The target is a predicted acetyltransferase from Bacillota.

Target sequence: MTEMSLVLPTIQHENFANDFKKEFFENGESVINGSALFDQMEYRAWLENTKKNSSPATVQPNWVVATTFFAVRKSDEKLIGMIDIRHSLDNQLLAEYGGHIGYSILPSERRKGYATQMLKLGLDYAKTLNLKKVMLGCKSNNIASQKTIVKCGGKLTEQKTYVDNTPVNIYWIEL

Starting nanobody, numbered sequentially along the chain: QVQLQESGGGLVQAGGSLRLSCAASGNSISNYAMGWYRQAPGKEREFVAAINPFGNTNYADSVKGRFTISRDNAKNTVYLQMNSLKPEDTAVYYCASINSDYWGQGTQVTVSS

Computed backbone of the complex, before any changes:
């Protein structure tokens, strides 16, 4: 039924992941939401970081346990998105702005319904973490992300300003 | 593509035990979160247990302490050990690849009082 799988990053993904990041940068996008800082790190260091942060036994100080997935299209195995699922909001920036789930779709693959499918799979995963509801934040001017969140059951609960004065909408989804 | 096949269901008396198996074919499941779900007649399918690729487990409150999920990546198989079974555990049990939306056909578990 779904056109994609959420998979854990591996060393074999390195070239595909670097091409994915490059497309964002060439599209003038310096931030890749839901990438667990892949927009700021070399792939192999990033891969080790995501492995450490995926378990309570190895998570770094001041980080929350999180699962970072690549979204891979089933038909051709293309890397079309990233989604990061934080297991708690025990971090001030996550509790105030970032929420449990952040995600991005590859610029050339947007407006094809992939964001909705990816978010639904991420919500199914979040249910298995015994979360009863999840928080998502998005920029107030990001209409596409707002529509995706609402389509997946998101309710706007707050509008606030990030530290750089960017307006942000806060949504909650009951699981 | 992953195909999932459950086995090990059956009829058991309350307080008894069963072990369900979920054999996967087509692809390795070592990098997927795997789960067990159940559906009783006239009810919605509900989450039972999950295991992630790193071995971390999560359980529904109704089964915590009684059920144990495990995996054997060499056999490409996921297990659900069900102890101290209650009549309320009666359901069809499904294995799933949570990240990829692949499902088995289900295996019936019936717990008699």
């Amino acid at each position: 039924m779904t056109e994609m799988s959420l998979v854990l990053p591996t060393i074999q993904h390195e070239n595909f992941a670097n091409d994915f990041k490059k497309e964002f940068f060439e599209n003038g996008e310096s931030v890749i939401n839901g990438s667990a800082l892949f927009d700021q790190m070399e792939y192999r260091a990033w891969l080790e970081n995501t492995k450490k942060n995926s378990s309570p036994a190895t998570v770094q100080p001041n980080w929350v346990v999180a699962t970072t997935f690549f979204a891979v299209r089933k038909s051709d195995e293309k890397l079309i998105g990233m989604i990061d699922i934080r297991h708690s909001l025990d971090n001030q920036l996550l509790a105030e702005y970032g929420g449990h789930i952040g995600y991005s779709i590859l610029p050339s693959e947007r407006r094809k319904g992939y964001a909705t499918q990816m978010l639904k799979l991420g919500l199914d995963y979040a249910k298995t973490l015994n979360l009863k509801k999840v928080m998502l934040g998005c920029k107030s001017n990001n209409i596409a992300s707002q529509k995706t969140i609402v389509k997946c059951g998101g309710k706007l609960t707050e509008q606030k300003t990030y530290v750089d004065n960017t307006p942000v909408n806060i949504y909650w989804i009951e699981l | 593509q992953v195909q999932l096949q459950e086995s090990g269901g059956g009829l058991v008396q309350a307080g008894g035990s069963l072990r369900l198996s979920c054999a996967a074919s087509g692809n390795s499941i070592s990098n997927y979160a795997m789960g067990w779900y159940r559906q009783a007649p006239g009810k919605e399918r509900e989450f039972v247990a999950a295991i992630n690729p790193f071995g971390n487990t999560n359980y529904a409150d109704s089964v915590k302490g009684r059920f144990t999920i495990s995996r054997d990546n060499a056999k490409n198989t996921v297990y659900l050990q069900m102890n101290s079974l209650k009549p309320e555990d009666t359901a069809v049990y499904y294995c799933a690849s949570i990240n990829s939306d692949y499902w088995g056909q289900g295996t019936q578990v019936t717990v008699s009082s």

All structures and binding effects described here are computed, not measured.

The first round mutates the binder's Tyr59 to Val, at a CDR2 position that has no lasting contact with the target. This mutation yields a binder predicted to be equivalent to the starting design. Valine makes no lasting contact either, which probably explains the indifference. The starting design remains the incumbent, the best design so far and the one on which the next mutations are made.

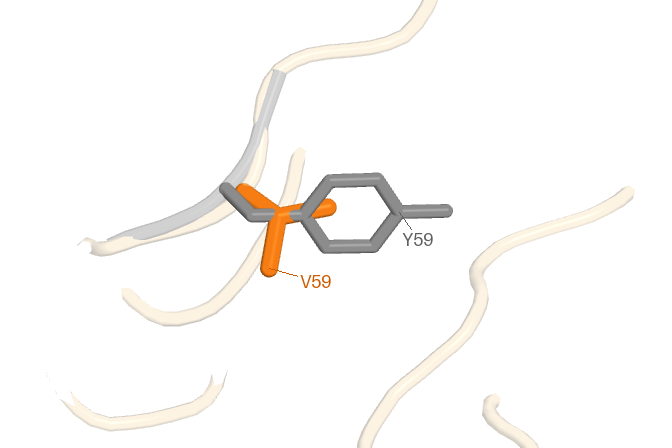
Tyr59 to Val, with the old side chain in gray and the new in orange; target residues, blue in close-ups, are too distant to appear here. Each close-up shows one of several predicted models, with close polar atoms joined by dashes; only those that persist from model to model count as bonds in the text.

The next round changes Ser100 to Lys and Tyr102 to Thr, both in CDR3. Ser100 hydrogen-bonds to and packs against the target's Ser5, while its backbone bonds to the target's Lys74, on which Tyr102 rests. With this pair, the binder ends up with worse predicted binding. The variant cannot be placed reliably on the target, so its contacts are unknown. A long lysine may fit poorly where serine sat, or threonine may fall short of Lys74.

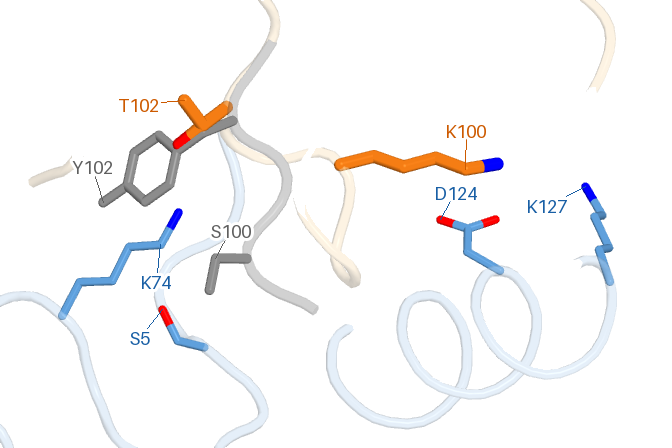
Ser100 to Lys and Tyr102 to Thr, overlaid on the earlier pose with target residues Ser5, Lys74, Asp124 and Lys127.

Three CDR3 mutations come together: Ile98 to Val, Asn99 to Phe and Asp101 to Ser. Ile98 lies against the target's Asp124 and Asp101 against its Thr2. Asn99 touches the target's Phe69 and hydrogen-bonds to the backbone of its Leu6 through both main chain and side chain. When introduced into this binder, the trio impairs predicted binding. No dependable pose emerges. Phenylalanine cannot reproduce the hydrogen bond of an amide side chain, but any of the three changes could be responsible.

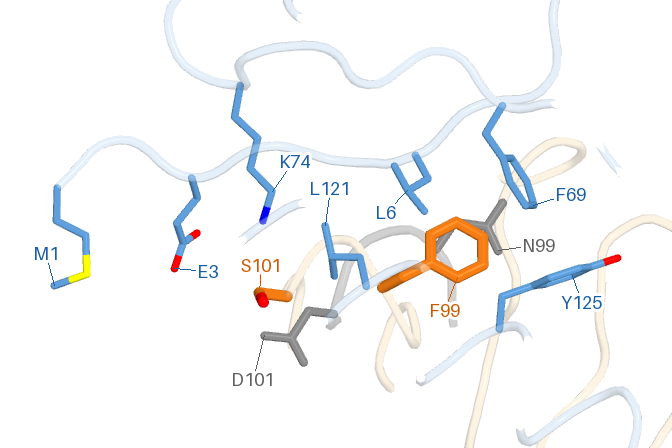
Asn99 to Phe and Asp101 to Ser, with target residues including Leu6, Phe69 and Lys74.

Ala33 to Pro in CDR1 is paired with Ser100 to Arg in CDR3. The alanine sits against the target's Tyr125, and the serine engages its Ser5 and Lys74. The computed verdict is that the pair destabilizes binding. The variant's placement is uncertain, leaving only general chemistry as a guide: proline restricts the backbone and removes its hydrogen-bond donor, while arginine needs far more room than serine.

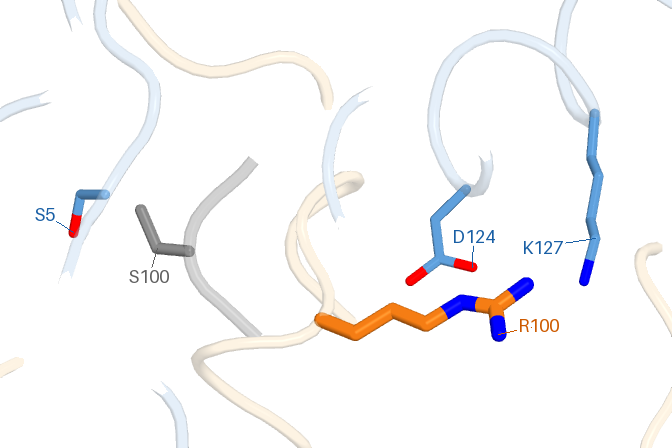
Ser100 to Arg, overlaid on the earlier pose with target residues Ser5, Asp124 and Lys127.

The following round combines Asn52 to Asp and Phe54 to Val in CDR2 with Tyr102 to Asn in CDR3. Asn52 only grazes the target's Tyr125, whereas Phe54 and Tyr102 lean on its Ser54 and Lys74, respectively. In this model, the mutations appear to leave the binder worse at binding the target. There is no trustworthy pose to inspect. Removing two aromatic rings plausibly costs packing surface, and the aspartate's effect cannot be separated from that.

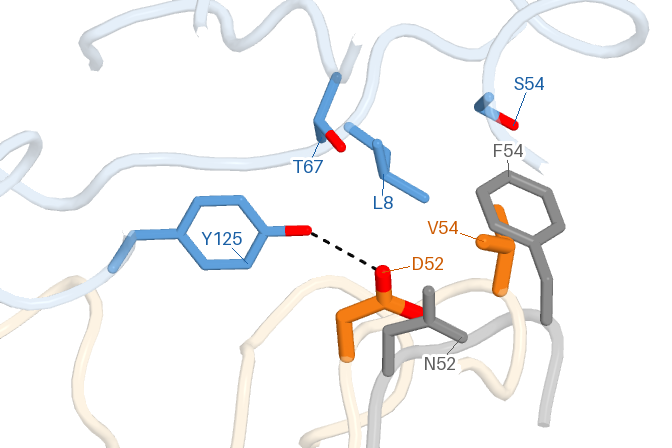
Phe54 to Val and Asn52 to Asp, with target residues Leu8, Ser54, Thr67 and Tyr125.

Next come Asn52 to Lys, at the edge of the target's Tyr125, and Asp101 to Leu, where the aspartate meets the target's Thr2. Applied to the incumbent, they yield a binder predicted to be looser. The new contacts cannot be established. One mutation adds a positive charge and the other removes a negative one, so electrostatics could matter as well as shape.

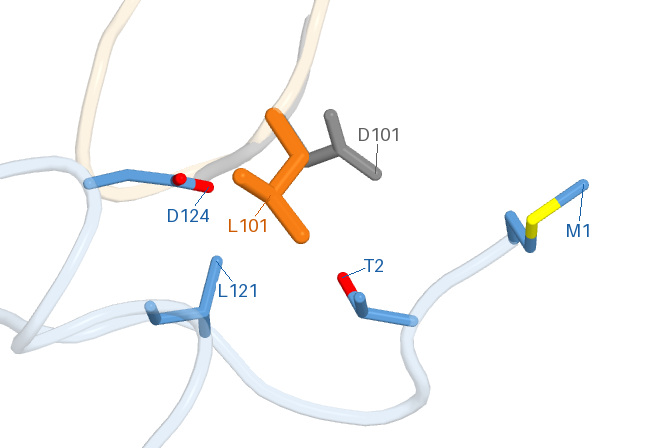
Asp101 to Leu, overlaid on the earlier pose with target residues Met1, Thr2, Leu121 and Asp124.

Ile98 to Phe and Asp101 to Gln replace the CDR3 residues that touch the target's Asp124 and Thr2. As for this combination, the binder is expected to end up binding worse. It has no well-defined position on the target. A rigid ring may not fit the space that isoleucine occupies, although losing the charge at position 101 is another possible cause.

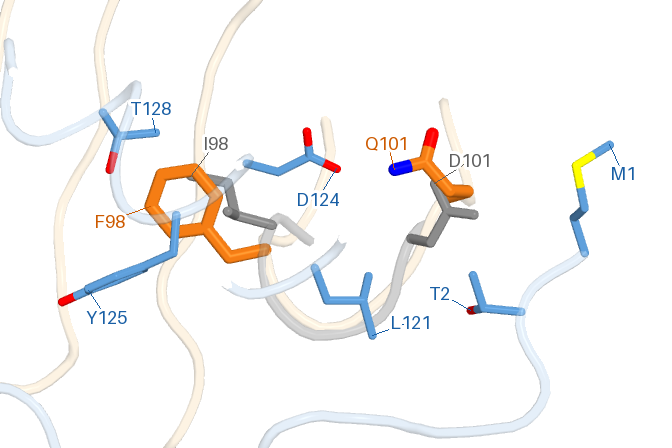
Asp101 to Gln and Ile98 to Phe, overlaid on the earlier pose with target residues including Thr2, Asp124 and Tyr125.

A single mutation follows, Asn52 to Ile, at the CDR2 residue that brushes the target's Tyr125. Introduced into this binder, it impairs modelled binding. No reliable contacts are available, but the loss can be assigned to one position. Although a hydrophobic side chain beside a tyrosine looks attractive, this spot may need a small polar group, perhaps to support the shape of the loop.

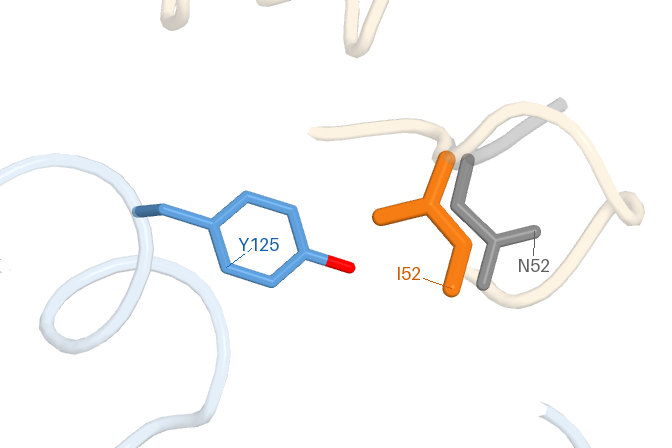
Asn52 to Ile, beside the target's Tyr125.

One position along CDR2, the next round changes Pro53 to Phe. The proline has no persistent contact with the target. The predicted verdict is strongly stabilizing for binding. The new ring packs against the target's Leu8, Phe69 and Tyr125, a hydrophobic patch formed by strand and helix residues. Burying this surface, which proline did not engage, is the likely source of the gain. The Phe53 variant becomes the incumbent.

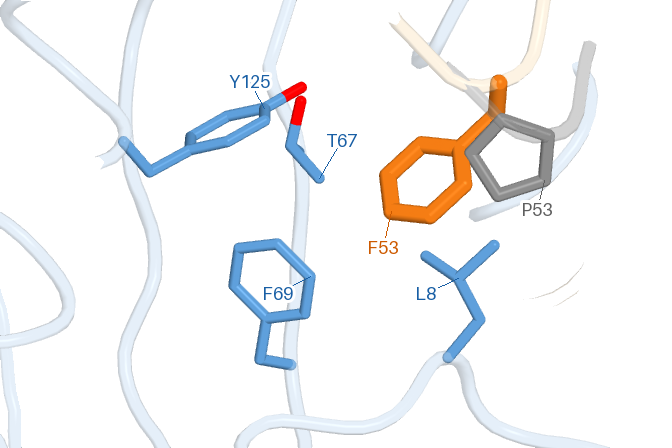
Pro53 to Phe, with target residues Leu8, Thr67, Phe69 and Tyr125.

On this background, Asn31 to Thr, Phe53 to Pro and Asp101 to Gly are made together. Asn31 in CDR1 has no regular partner, Phe53 covers the hydrophobic patch, and Asp101 touches the target's Thr2 and hydrogen-bonds to its backbone. In this model, the set appears to leave the binder far worse at binding. No pose can be trusted. Undoing the previous gain is the obvious suspect, though the other two mutations may contribute.

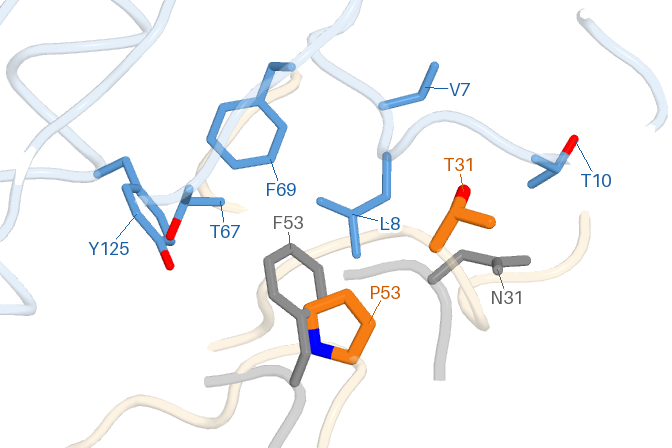
Phe53 to Pro and Asn31 to Thr, with target residues including Val7, Leu8, Phe69 and Tyr125.

Asn99 to Gly removes the CDR3 side chain that bonds to the target's Leu6 backbone and rests on its Phe69. Applied to the incumbent, it yields a much looser binder in the prediction. Glycine keeps the main-chain hydrogen bond to Leu6, but both side-chain interactions disappear. The binder's Ile98 also leaves the target's Asp124, while framework residue Phe47 gains contact with the target's Thr128. In this arrangement, the asparagine side chain seems to help seat CDR3.

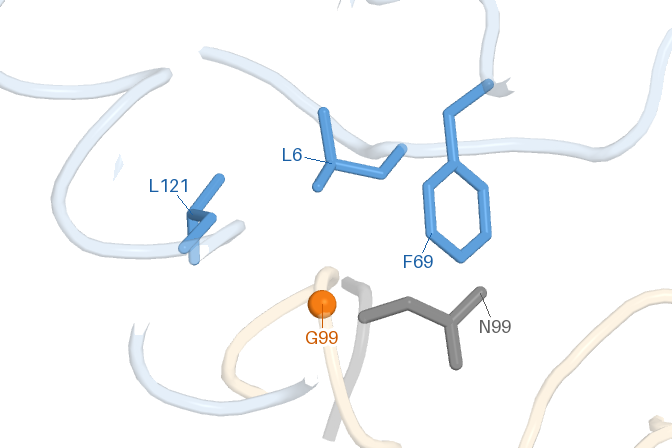
Asn99 to Gly, with target residues Leu6, Phe69 and Leu121.

The next mutation is Asn52 to Leu, where the asparagine still only skims the target's Tyr125. Here the binder ends up with far worse predicted binding. Its placement is too uncertain to reveal a cause. Together with the isoleucine result, this suggests that position 52 disfavors bulky aliphatic side chains, wherever they branch.

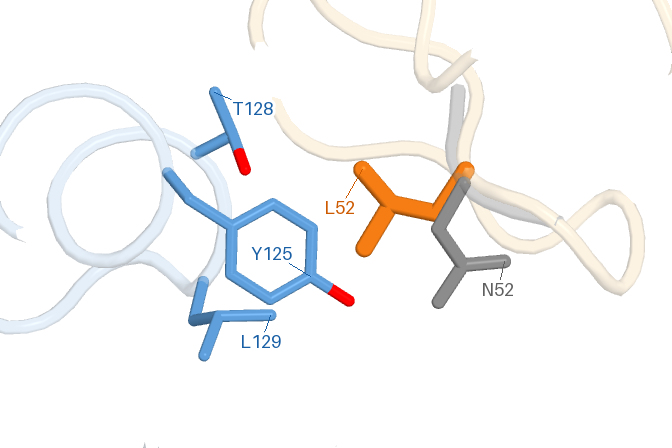
Asn52 to Leu, with target residues Tyr125, Thr128 and Leu129.

Ser100 to Tyr alters a CDR3 residue that, in the incumbent, lies against the target's Ser5 and bonds through its backbone to the target's Lys74. When introduced, the mutation severely impairs predicted binding. No credible pose is found. Lysine and arginine were tried here alongside other changes, but tyrosine is tried alone, strengthening the inference that there is little room at this position.

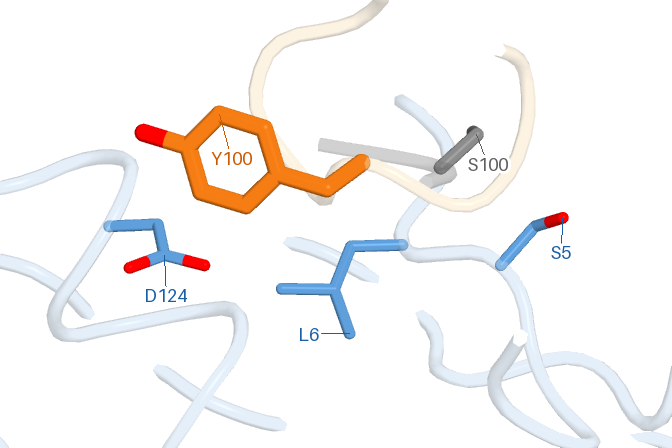
Ser100 to Tyr, overlaid on the earlier pose with target residues Ser5, Leu6 and Asp124.

Another round pairs Tyr59 to Leu with Ser100 to Gly. Tyr59 has no stable target contact, and Ser100 still meets the target's Ser5 and Lys74. The computed verdict on the pair is stabilizing for binding. Gly100 hydrogen-bonds to Ser5 through its backbone, and the binder's Asp101 gains a salt bridge with Lys74 and packing against the target's Leu121. Glycine's flexibility may let CDR3 settle more favorably. Leu59 remains out of contact, so glycine is the likelier contributor, though neither is tested alone. Both join Phe53 in the new incumbent.

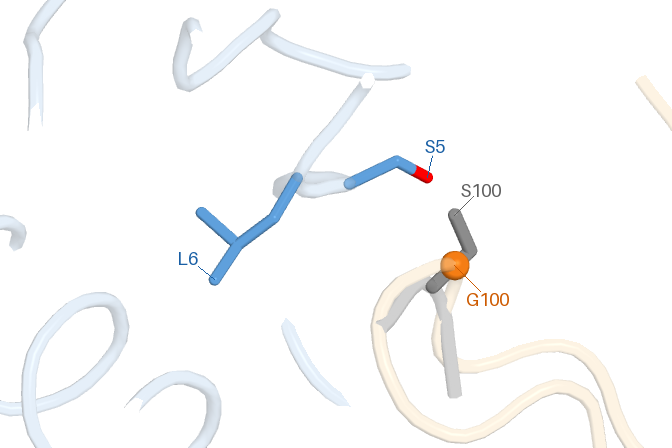
Ser100 to Gly, with target residues Ser5 and Leu6.

Ala33 to Val and Phe53 to Ala come next. Both original residues touch the target's Tyr125, and Phe53 also reaches its Leu8 and Phe69. In this model, the pair appears to leave the binder much worse at binding the target. The resulting interface cannot be read with confidence. Stripping the ring from the hydrophobic patch is a plausible cause, but this round does not separate it from the added bulk at position 33.

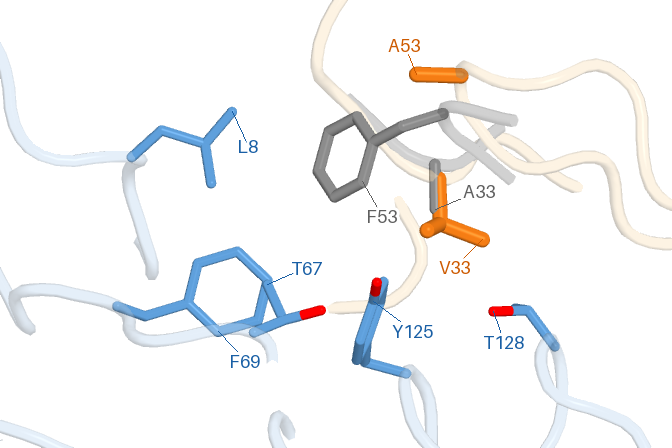
Phe53 to Ala and Ala33 to Val, overlaid on the earlier pose with target residues including Leu8, Phe69 and Tyr125.

Asn99 to Gly is now tried with Gly100 as its neighbor. The asparagine still bonds to the target's Leu6 backbone and touches its Phe69. Applied to this incumbent, the mutation yields a binder predicted to be far looser. This time no convincing pose remains. The side-chain interactions are necessarily gone, and consecutive glycines may also make the loop costlier to order on binding.

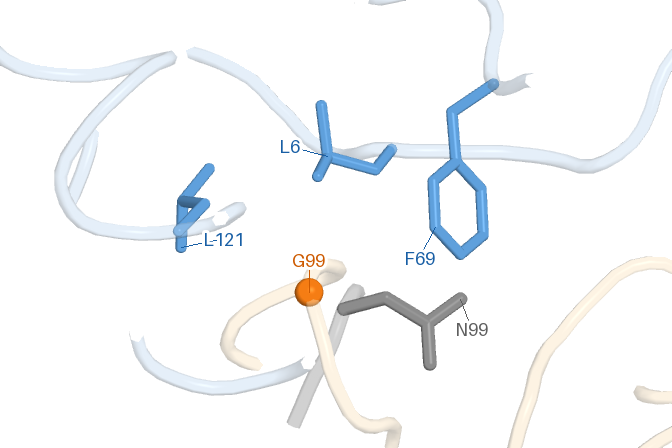
Asn99 to Gly, shown with Leu6, Phe69 and Leu121 of the target.

The next round combines Asn52 to Asp, Phe53 to Ala and Asn99 to Gly. In the incumbent, Asn52 hydrogen-bonds to the backbone of the target's Thr128, Phe53 covers the hydrophobic patch, and Asn99 holds the target's Leu6 and Phe69. With all three, the binder ends up with better predicted binding.

The nanobody shifts on the target. Asp52 and Ala53 both pack against the target's Leu8, and Gly99 keeps the main-chain bond to Leu6. CDR1 gains a larger role: Asn31 touches the target's Val7 and forms a backbone-to-backbone hydrogen bond with Leu8, while Tyr32 meets the target's Ser5. In exchange, the binder gives up the hydrogen bonds from its Asn58 to Asn130 and from its Gly100 to Ser5, along with the packing of its Ile98 on Asp124.

Smaller side chains at 53 and 99 may together allow a different seating along the target's strand. Each of these mutations has appeared in a losing variant, so the gain seems to depend on the combination, and none can be credited alone. All three are carried into the new incumbent.

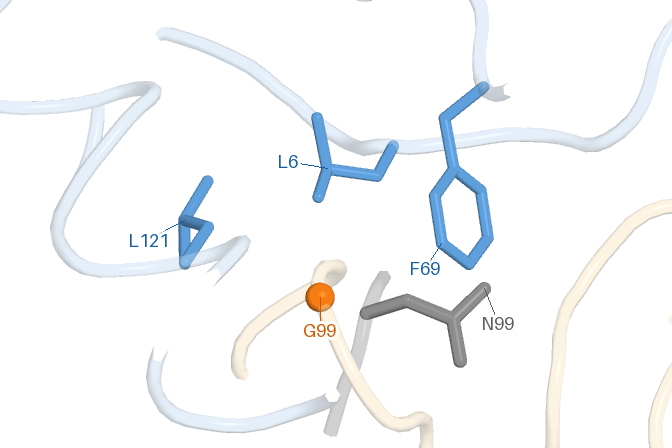
Asn99 to Gly, near target residues Leu6, Phe69 and Leu121.

Ala33 to Val is then made alone, at a CDR1 position that now touches both Phe69 and Tyr125 of the target. Introduced into this binder, it has essentially no effect on predicted binding. Valine keeps both partners, while the binder's Ala50 loses contact with the target's Thr128. This pose apparently accommodates the extra bulk without profiting from it, and the incumbent keeps alanine.

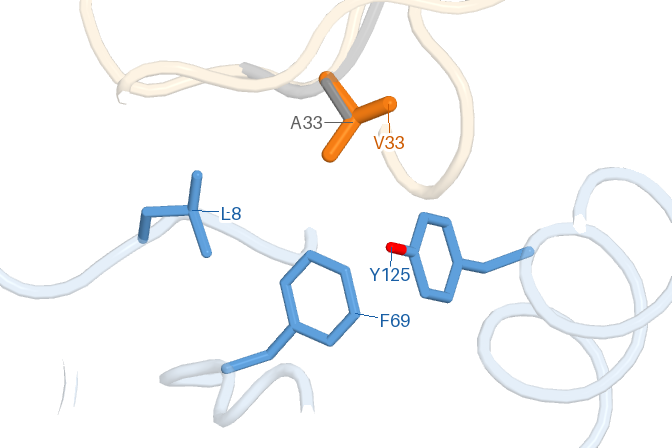
Ala33 to Val, with target residues Leu8, Phe69 and Tyr125.

The best design overall differs from the start by Asn52 to Asp, Pro53 to Ala, Tyr59 to Leu, Asn99 to Gly and Ser100 to Gly. It is predicted to bind far better than the starting nanobody, and its interface is modelled with confidence.

Final sequence: QVQLQESGGGLVQAGGSLRLSCAASGNSISNYAMGWYRQAPGKEREFVAAIDAFGNTNLADSVKGRFTISRDNAKNTVYLQMNSLKPEDTAVYYCASIGGDYWGQGTQVTVSS

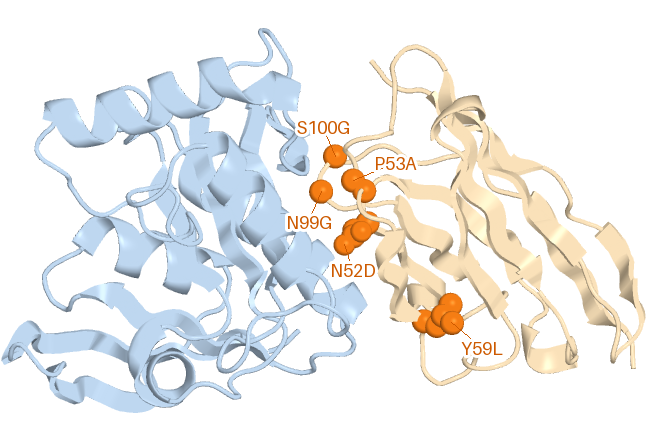
The whole final complex, with the target in pale blue, the binder in pale orange and side chains that differ from the start as orange spheres.

The predictions favor a binder that follows the target's strand from Ser5 to the adjoining Leu8 and covers the surface around Phe69, Tyr125 and Thr128. Main-chain hydrogen bonds join the binder's Gly99 to Leu6 and its Asn31 to Leu8, with its aromatic Tyr32 lying over Ser5 and Val7. A small nonpolar residue at binder position 33, alanine or valine, suits Phe69 and Tyr125, while the binder's nonpolar Phe47, Ala50 and Ile98 gather around Thr128. In CDR2, the Phe54 ring rests on the target's Leu8, Lys51 and Ser54, and polar Asn56 and Asn58 bond to the target's Ser54 and Thr128, respectively. The binder's Gly100 and Tyr102 hold the target's Lys74. Many of these roles rest on the modelled structure rather than on individual mutations.

Binder positions 52, 53 and 99 are best chosen together. One predicted arrangement favors an aromatic ring at 53 with asparagine at 99, and the better one uses Asp52, Ala53 and Gly99 as a set. The predictions argue against the partial steps tried between those arrangements, against bulky aliphatic residues at 52, and against large side chains at 100, where serine or glycine fits.